Editing a minibinder against a Treponema tetratricopeptide repeat protein

The target was a tetratricopeptide repeat protein from a Treponema endosymbiont of Eucomonympha sp.

Target sequence: CRRYMMSTEHTDADAFIKEGVLFAGREDFDTAIECFTDALKLDPNDASAYKWRGDAYRSKGDYDRAIADYTQAIKLDPNDADTKRLLVLVYSRRGGAYVIKGDYDGAVADLTHG

Starting binder sequence: ESEKARELKKKLKKVAKSNIKSAEALEKKLAEAEDLSGSDDPDAREELEKALEEIEDATPELRGIRKELLELAKLLAAQ

Co-folded model of the target and the binder:
Amino acid sequence: CRRYMMSTEHTDADAFIKEGVLFAGREDFDTAIECFTDALKLDPNDASAYKWRGDAYRSKGDYDRAIADYTQAIKLDPNDADTKRLLVLVYSRRGGAYVIKGDYDGAVADLTHG
Amino acid sequence: ESEKARELKKKLKKVAKSNIKSAEALEKKLAEAEDLSGSDDPDAREELEKALEEIEDATPELRGIRKELLELAKLLAAQ
């Protein structure tokens, strides 16, 4: 992500998050994830950065990693109703995918997280 | 496997597709609401209120679809 931080040598976690959000808005989720990961290297306790990276993983269909990131975001900020709602939605999507694959035990586990 | 089990699996896949579409639509509305909430434009504020109302209306529908999907999945997992 640093290669997109033009003309400044001062890069903090917030700068990486801002760039990640811009790339996510362009649907460049791989670059967005790189930016959010760099933010988390600087501040591993940033609940918002986990939420943003989870959003990007979810948009790519990587529900496993989205769930992991949303879970960590909620652990860091247990009062974030929006992230809790997103986690339930991602479990719903993975549960539906498990149904289509015929993995009914996996589907039940995911769909119960609501 | 009985004919009843085959019909149940067919219904379950139909409900699963409906669940995925409904969740995806709600996710898009949440993203729209988030984008609108960052704007000072009075028109964007009115659009935000509309988006929030659509989210409120869609949430019980998705919850119902998820309940049906869970009940059907439990029946098939028990076999």

All structures and binding outcomes here were computed, not measured.

The first mutant combined L69F and A73V in the binder's second helix. L69 lay against the target's V99 and L111, while A73 grazed its Y104, A107 and V108. If I had to sum up the prediction in a word, it'd be worse. No reliable binding pose emerged, so the starting design remained the baseline. Both edits added bulk and may have crowded the interface, but neither could be blamed individually.

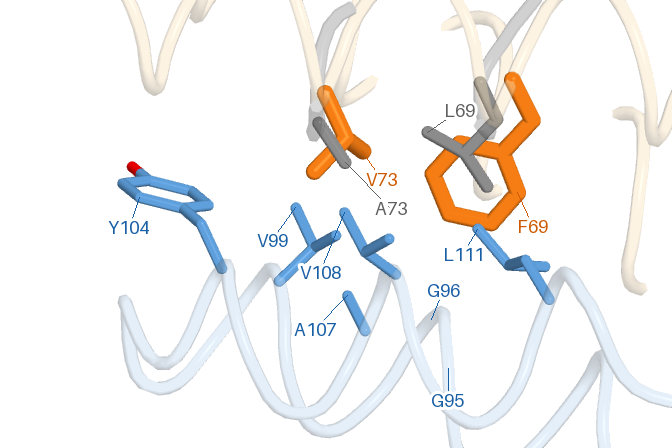
L69F and A73V, with old side chains in gray, new ones in orange, and target residues including V99, Y104 and L111 in blue. Here and below, any dashes link polar atoms that lie close in one sampled model; only those that persist from model to model count as bonds in the text.

Next came L26E with K29L in the first helix. L26 touched the target's L89, and K29 had no steady partner. I'd flag this pair as probably indistinguishable from the baseline in predicted binding, and it wasn't kept. E26 still reached L89, presumably through the nonpolar stem of its side chain, while L29 made no lasting contact.

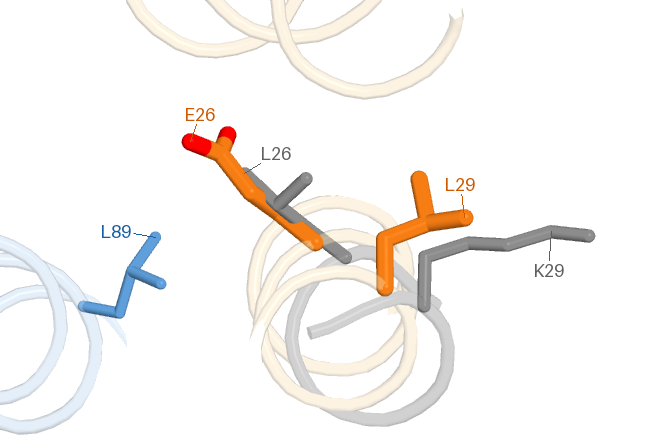
L26E and K29L, shown with the target's L89.

L26E was then tried alone, replacing the same leucine beside the target's L89. With this edit, the binder was predicted to hold the target less firmly, and its placement became uncertain. A charge beside a hydrophobic residue was plausibly costly. K29L had apparently offset that cost, though the contacts didn't show how.

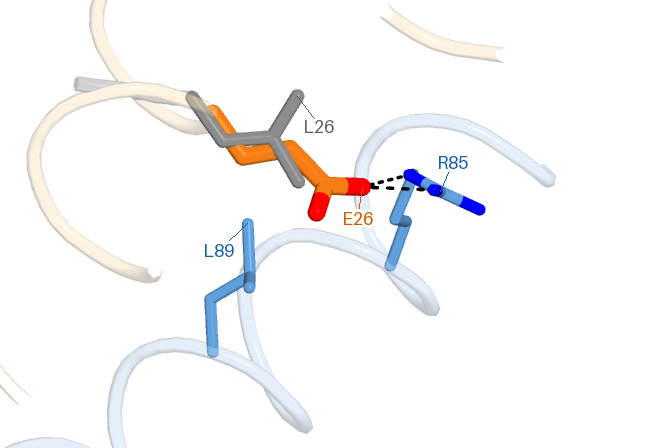
L26E with the target's R85 and L89.

K13V replaced a first-helix lysine that only brushed the target's I100. This mutant's modelled grip was no tighter or looser than before, and the baseline stayed. Valine found no steady partner, suggesting that the light touch on I100 contributed little.

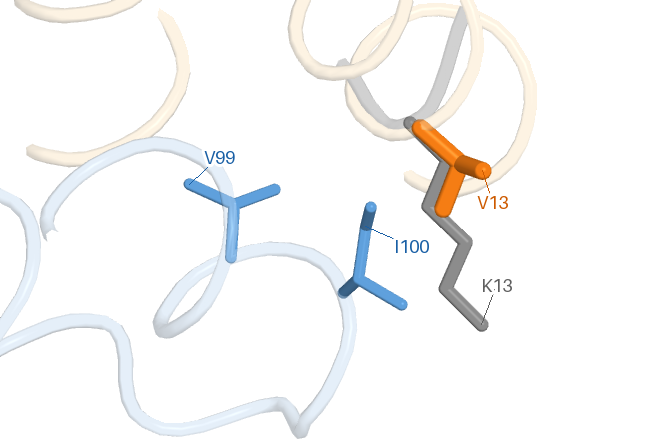
K13V with the target's V99 and I100.

A77W put a large ring near the end of the second helix, where alanine rested against the target's Y104. When it was introduced, the predicted complex was about as tight as before. Tryptophan kept the Y104 contact and hydrogen-bonded to the target's D105, while binder E34 came near the like-charged target D82. The added contacts brought no clear benefit, and the edit was dropped.

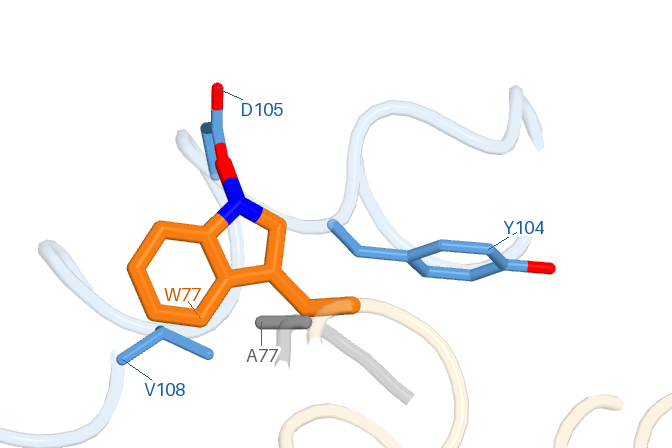
A77W with the target's Y104, D105 and V108.

L30I and L62S came together. L30, in the first helix, leaned on the target's R85, and L62, in the second, skimmed its L89. In a word, the prediction was better, and both edits entered the baseline. I30 touched the target's L86 as well as R85, S62 still skimmed L89, and binder E34 again sat near target D82. Branched isoleucine may have fitted this patch more closely, but its effect wasn't separated from the serine's.

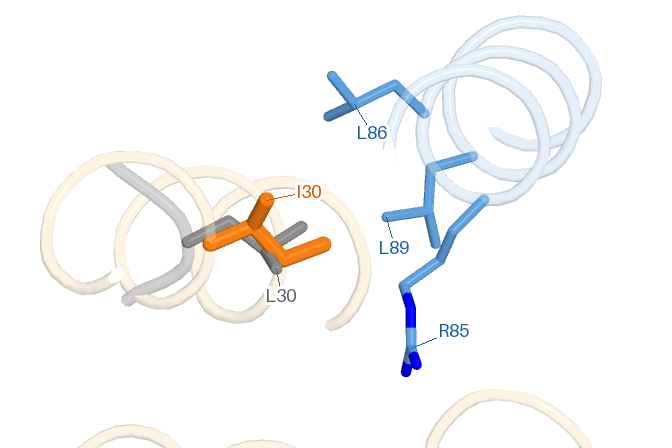
L30I with the target's R85, L86 and L89.

Another mutant paired E34D with I55F. E34, in the first helix, formed a salt bridge with the target's K51 near its D82, while I55, in the second, had no steady target contact. I'd flag the pair as probably looser than the baseline, going by the prediction. D34 kept both the bridge and the unfavorable neighbor. Binder A16, R45 and L52 gained contacts with target G96, D82 and R85, respectively, but binder R66 stopped resting against target L111. The interface seemed to have shifted, and either edit could have been responsible.

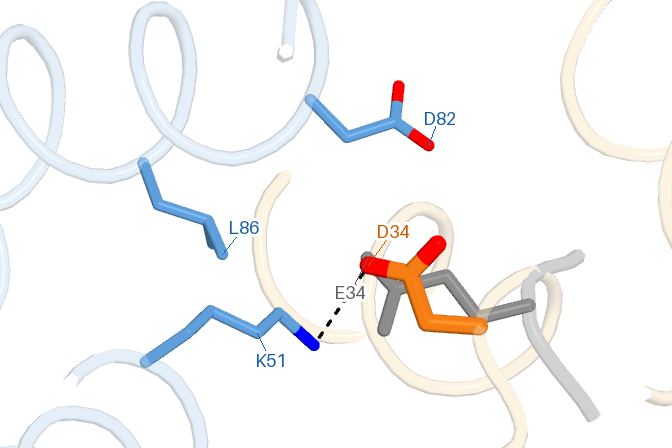
E34D with the target's K51, D82 and L86.

E27A and L70I changed one residue in each helix. E27 formed salt bridges with the target's R58 and R93 and lay along its L86 and L89, while L70 touched its V108 and L111. With these edits, the binder was predicted to hold the target far less firmly, and no dependable pose remained. Losing the salt bridges seemed the likelier cause, although this pair alone couldn't establish that.

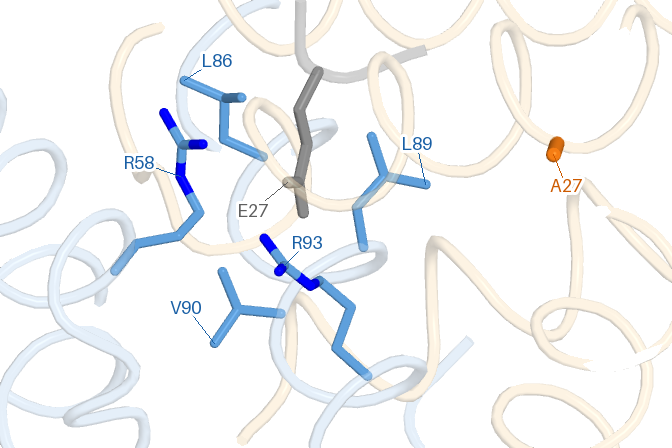
E27A laid onto the baseline's pose, with target residues including R58 and R93.

E34M put an uncharged side chain in place of the glutamate bridging to the target's K51. The mutant's computed grip was far looser than before, with no trustworthy pose. The bridge probably mattered more than any relief from repulsion by the target's D82.

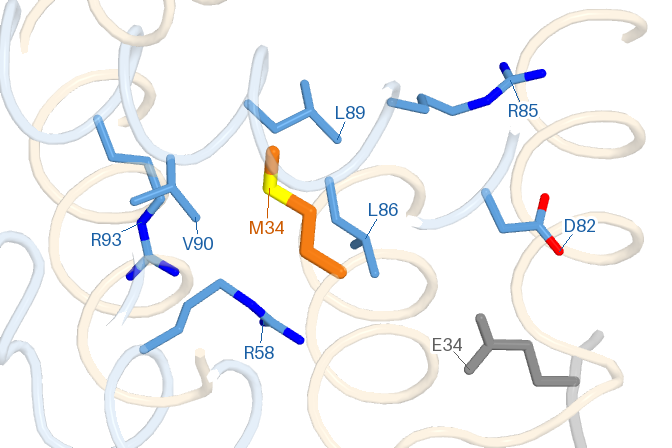
E34M laid onto the baseline's pose, with target residues including D82, R85 and L86.

L69W enlarged the leucine seated against the target's V99 and L111. When it was introduced, the predicted complex was far weaker, and the binder couldn't be placed reliably. Together with the earlier mutant containing L69F, this suggested too little room for an aromatic ring.

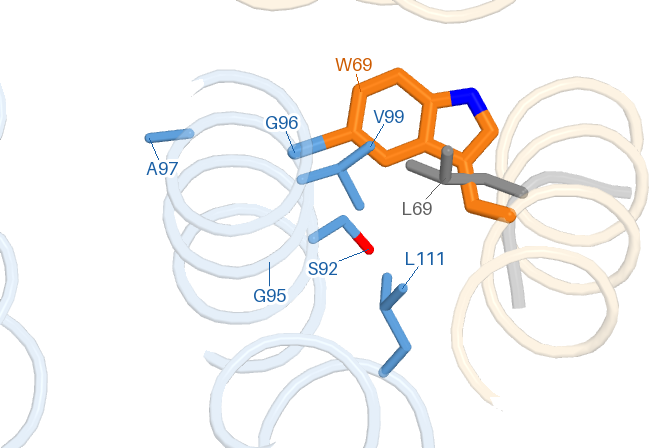
L69W with target residues including G96, V99 and L111.

L26A trimmed the leucine touching the target's L89 to a methyl group. My short summary of the prediction would be much worse. There was no convincing pose. Alanine was probably too short to cover L89, which even glutamate had reached when paired with K29L.

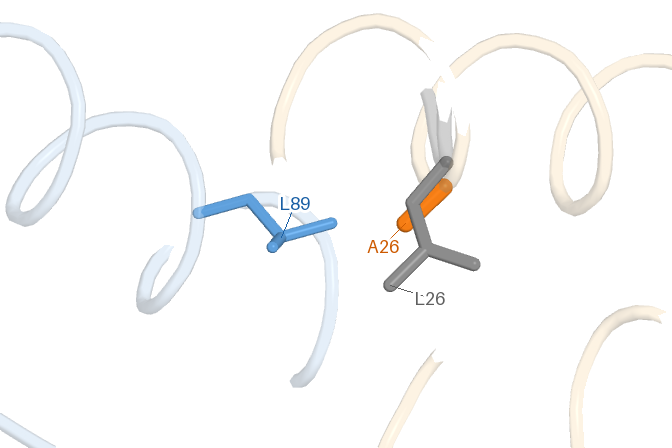
L26A with the target's L89.

K13L revisited the lysine at the edge of the target's I100. I'd flag this one as predicted to be far looser than the baseline, with no settled pose. Valine had been tolerated here on the earlier baseline, and the contacts didn't explain the difference.

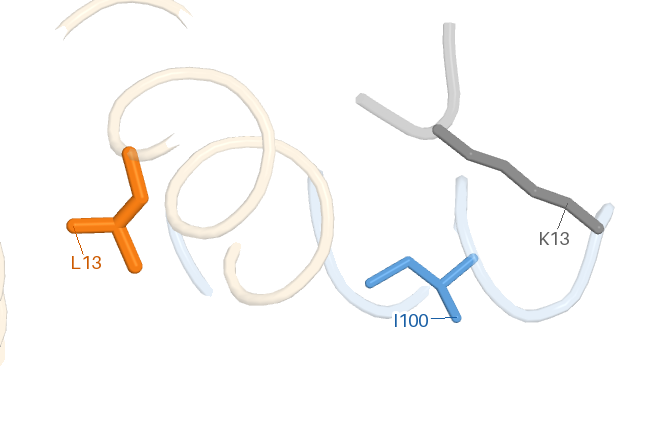
K13L laid onto the baseline's pose, with the target's I100.

S37R replaced a first-helix serine that had no steady target contact. With it, the modelled binder held the target more firmly, and the edit joined the baseline. R37 formed a salt bridge with the target's D82. The long, positive side chain likely helped by reaching an acid that serine couldn't, and it may also have eased that acid's repulsion of binder E34.

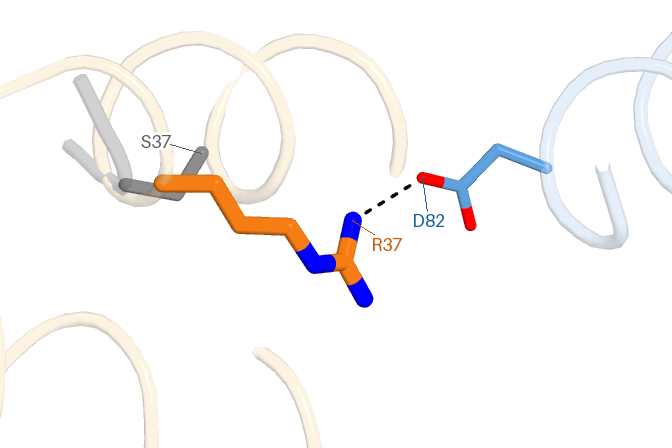
S37R with the target's D82.

E27R with L76V reversed the charge facing the target's R58 and R93 and shortened a second-helix leucine touching its Y104. This mutant's expected grip was looser than before. V76 still touched Y104, but R27 lost both bridges and sat beside the positive R58. Binder I20 and E24 picked up target R93 and R58, respectively, while binder A23 lost target L89 and R93, and binder R66 no longer lay against target L111. Charge repulsion was the likelier problem, though the valine's share was unknown.

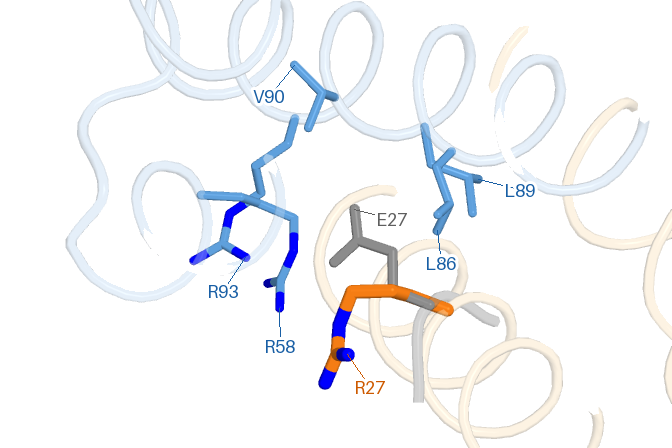
E27R with target residues including R58, L89 and R93.

A77R put a long, positive side chain in place of the alanine against the target's Y104. When it was introduced, the computed complex was far weaker. R77 formed a salt bridge with the target's D105 and touched its V108, but left Y104. Alanine and the tolerated tryptophan had both touched that tyrosine, so this contact may have been worth more than the new bridge.

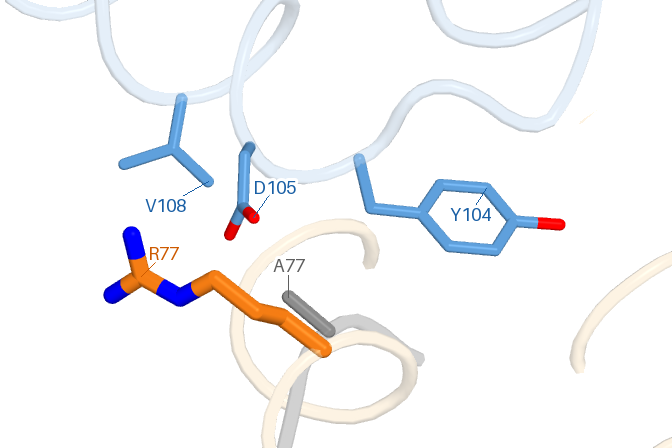
A77R with the target's Y104, D105 and V108.

N19L replaced a first-helix asparagine that hydrogen-bonded to the backbone and side chain of the target's S92. The one-word verdict on predicted binding was better, and the edit was carried forward. L19 nestled against S92, binder A16 gained contact with target G96, and binder R66 hydrogen-bonded to the backbone of target L111. A close nonpolar fit may have outweighed the asparagine's hydrogen bonds, which had to compete with bonds to water.

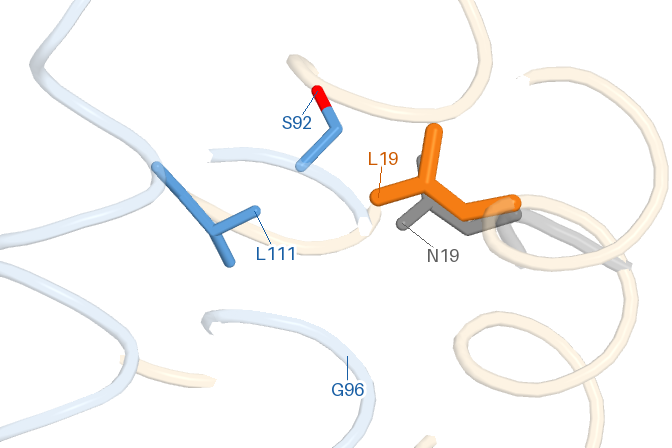
N19L with the target's S92, G96 and L111.

L70I, on its own, reshaped the leucine touching the target's V108 and L111. I'd flag its predicted binding as probably indistinguishable from the baseline, and it wasn't kept. I70 touched the target's L111 and T112, and binder E24 gained a salt bridge with target R93. Binder A16, K74 and A77 lost contacts with target I100, V108 and Y104, respectively. Although the baseline had changed, this tolerance pointed to E27A as the damaging half of the earlier pair.

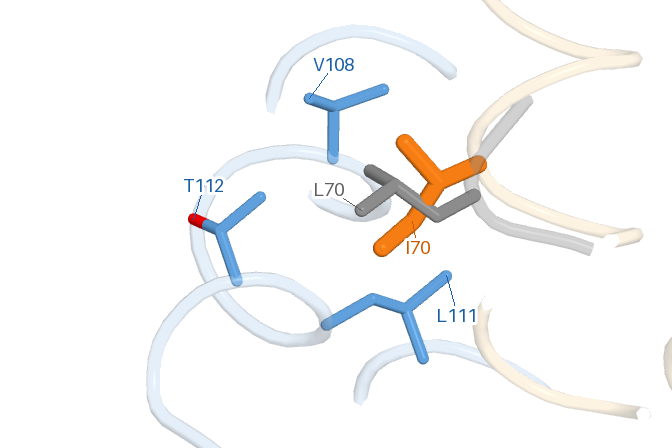
L70I with the target's V108, L111 and T112.

The best design overall carried N19L, L30I, S37R and L62S. It was predicted to bind far better than the start, with a confidently modelled interface.

Final binder sequence: ESEKARELKKKLKKVAKSLIKSAEALEKKIAEAEDLRGSDDPDAREELEKALEEIEDATPESRGIRKELLELAKLLAAQ

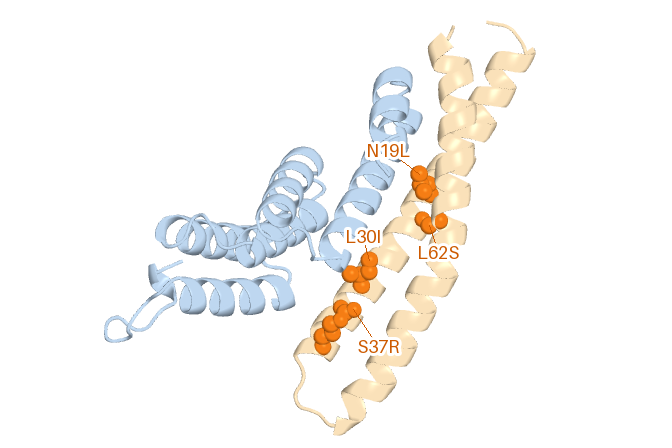
The whole final complex, with the target in pale blue, the binder in pale orange and side chains that differ from the start as orange spheres.

The predictions favored a binder whose first helix matched the target's charges: glutamate at 27 for R58 and R93, glutamate at 34 for K51, and arginine at 37 for D82. They also favored medium-sized aliphatic side chains, with binder L19 against target S92, L26 against L89, I30 (tested only alongside S62) against R85 and L86, and L69 against V99 and L111. Binder position 70 accepted leucine or isoleucine. The target's Y104 stayed covered by binder K9, L12, L76 and A77.

The predictions went against aromatic bulk at binder position 69, alanine or a lone glutamate edit at 26, loss of the acid at 27 or 34, arginine at 77 and, for unclear reasons, leucine at 13. A new salt bridge looked helpful where it added to the existing interface, but not where it displaced a contact already in place.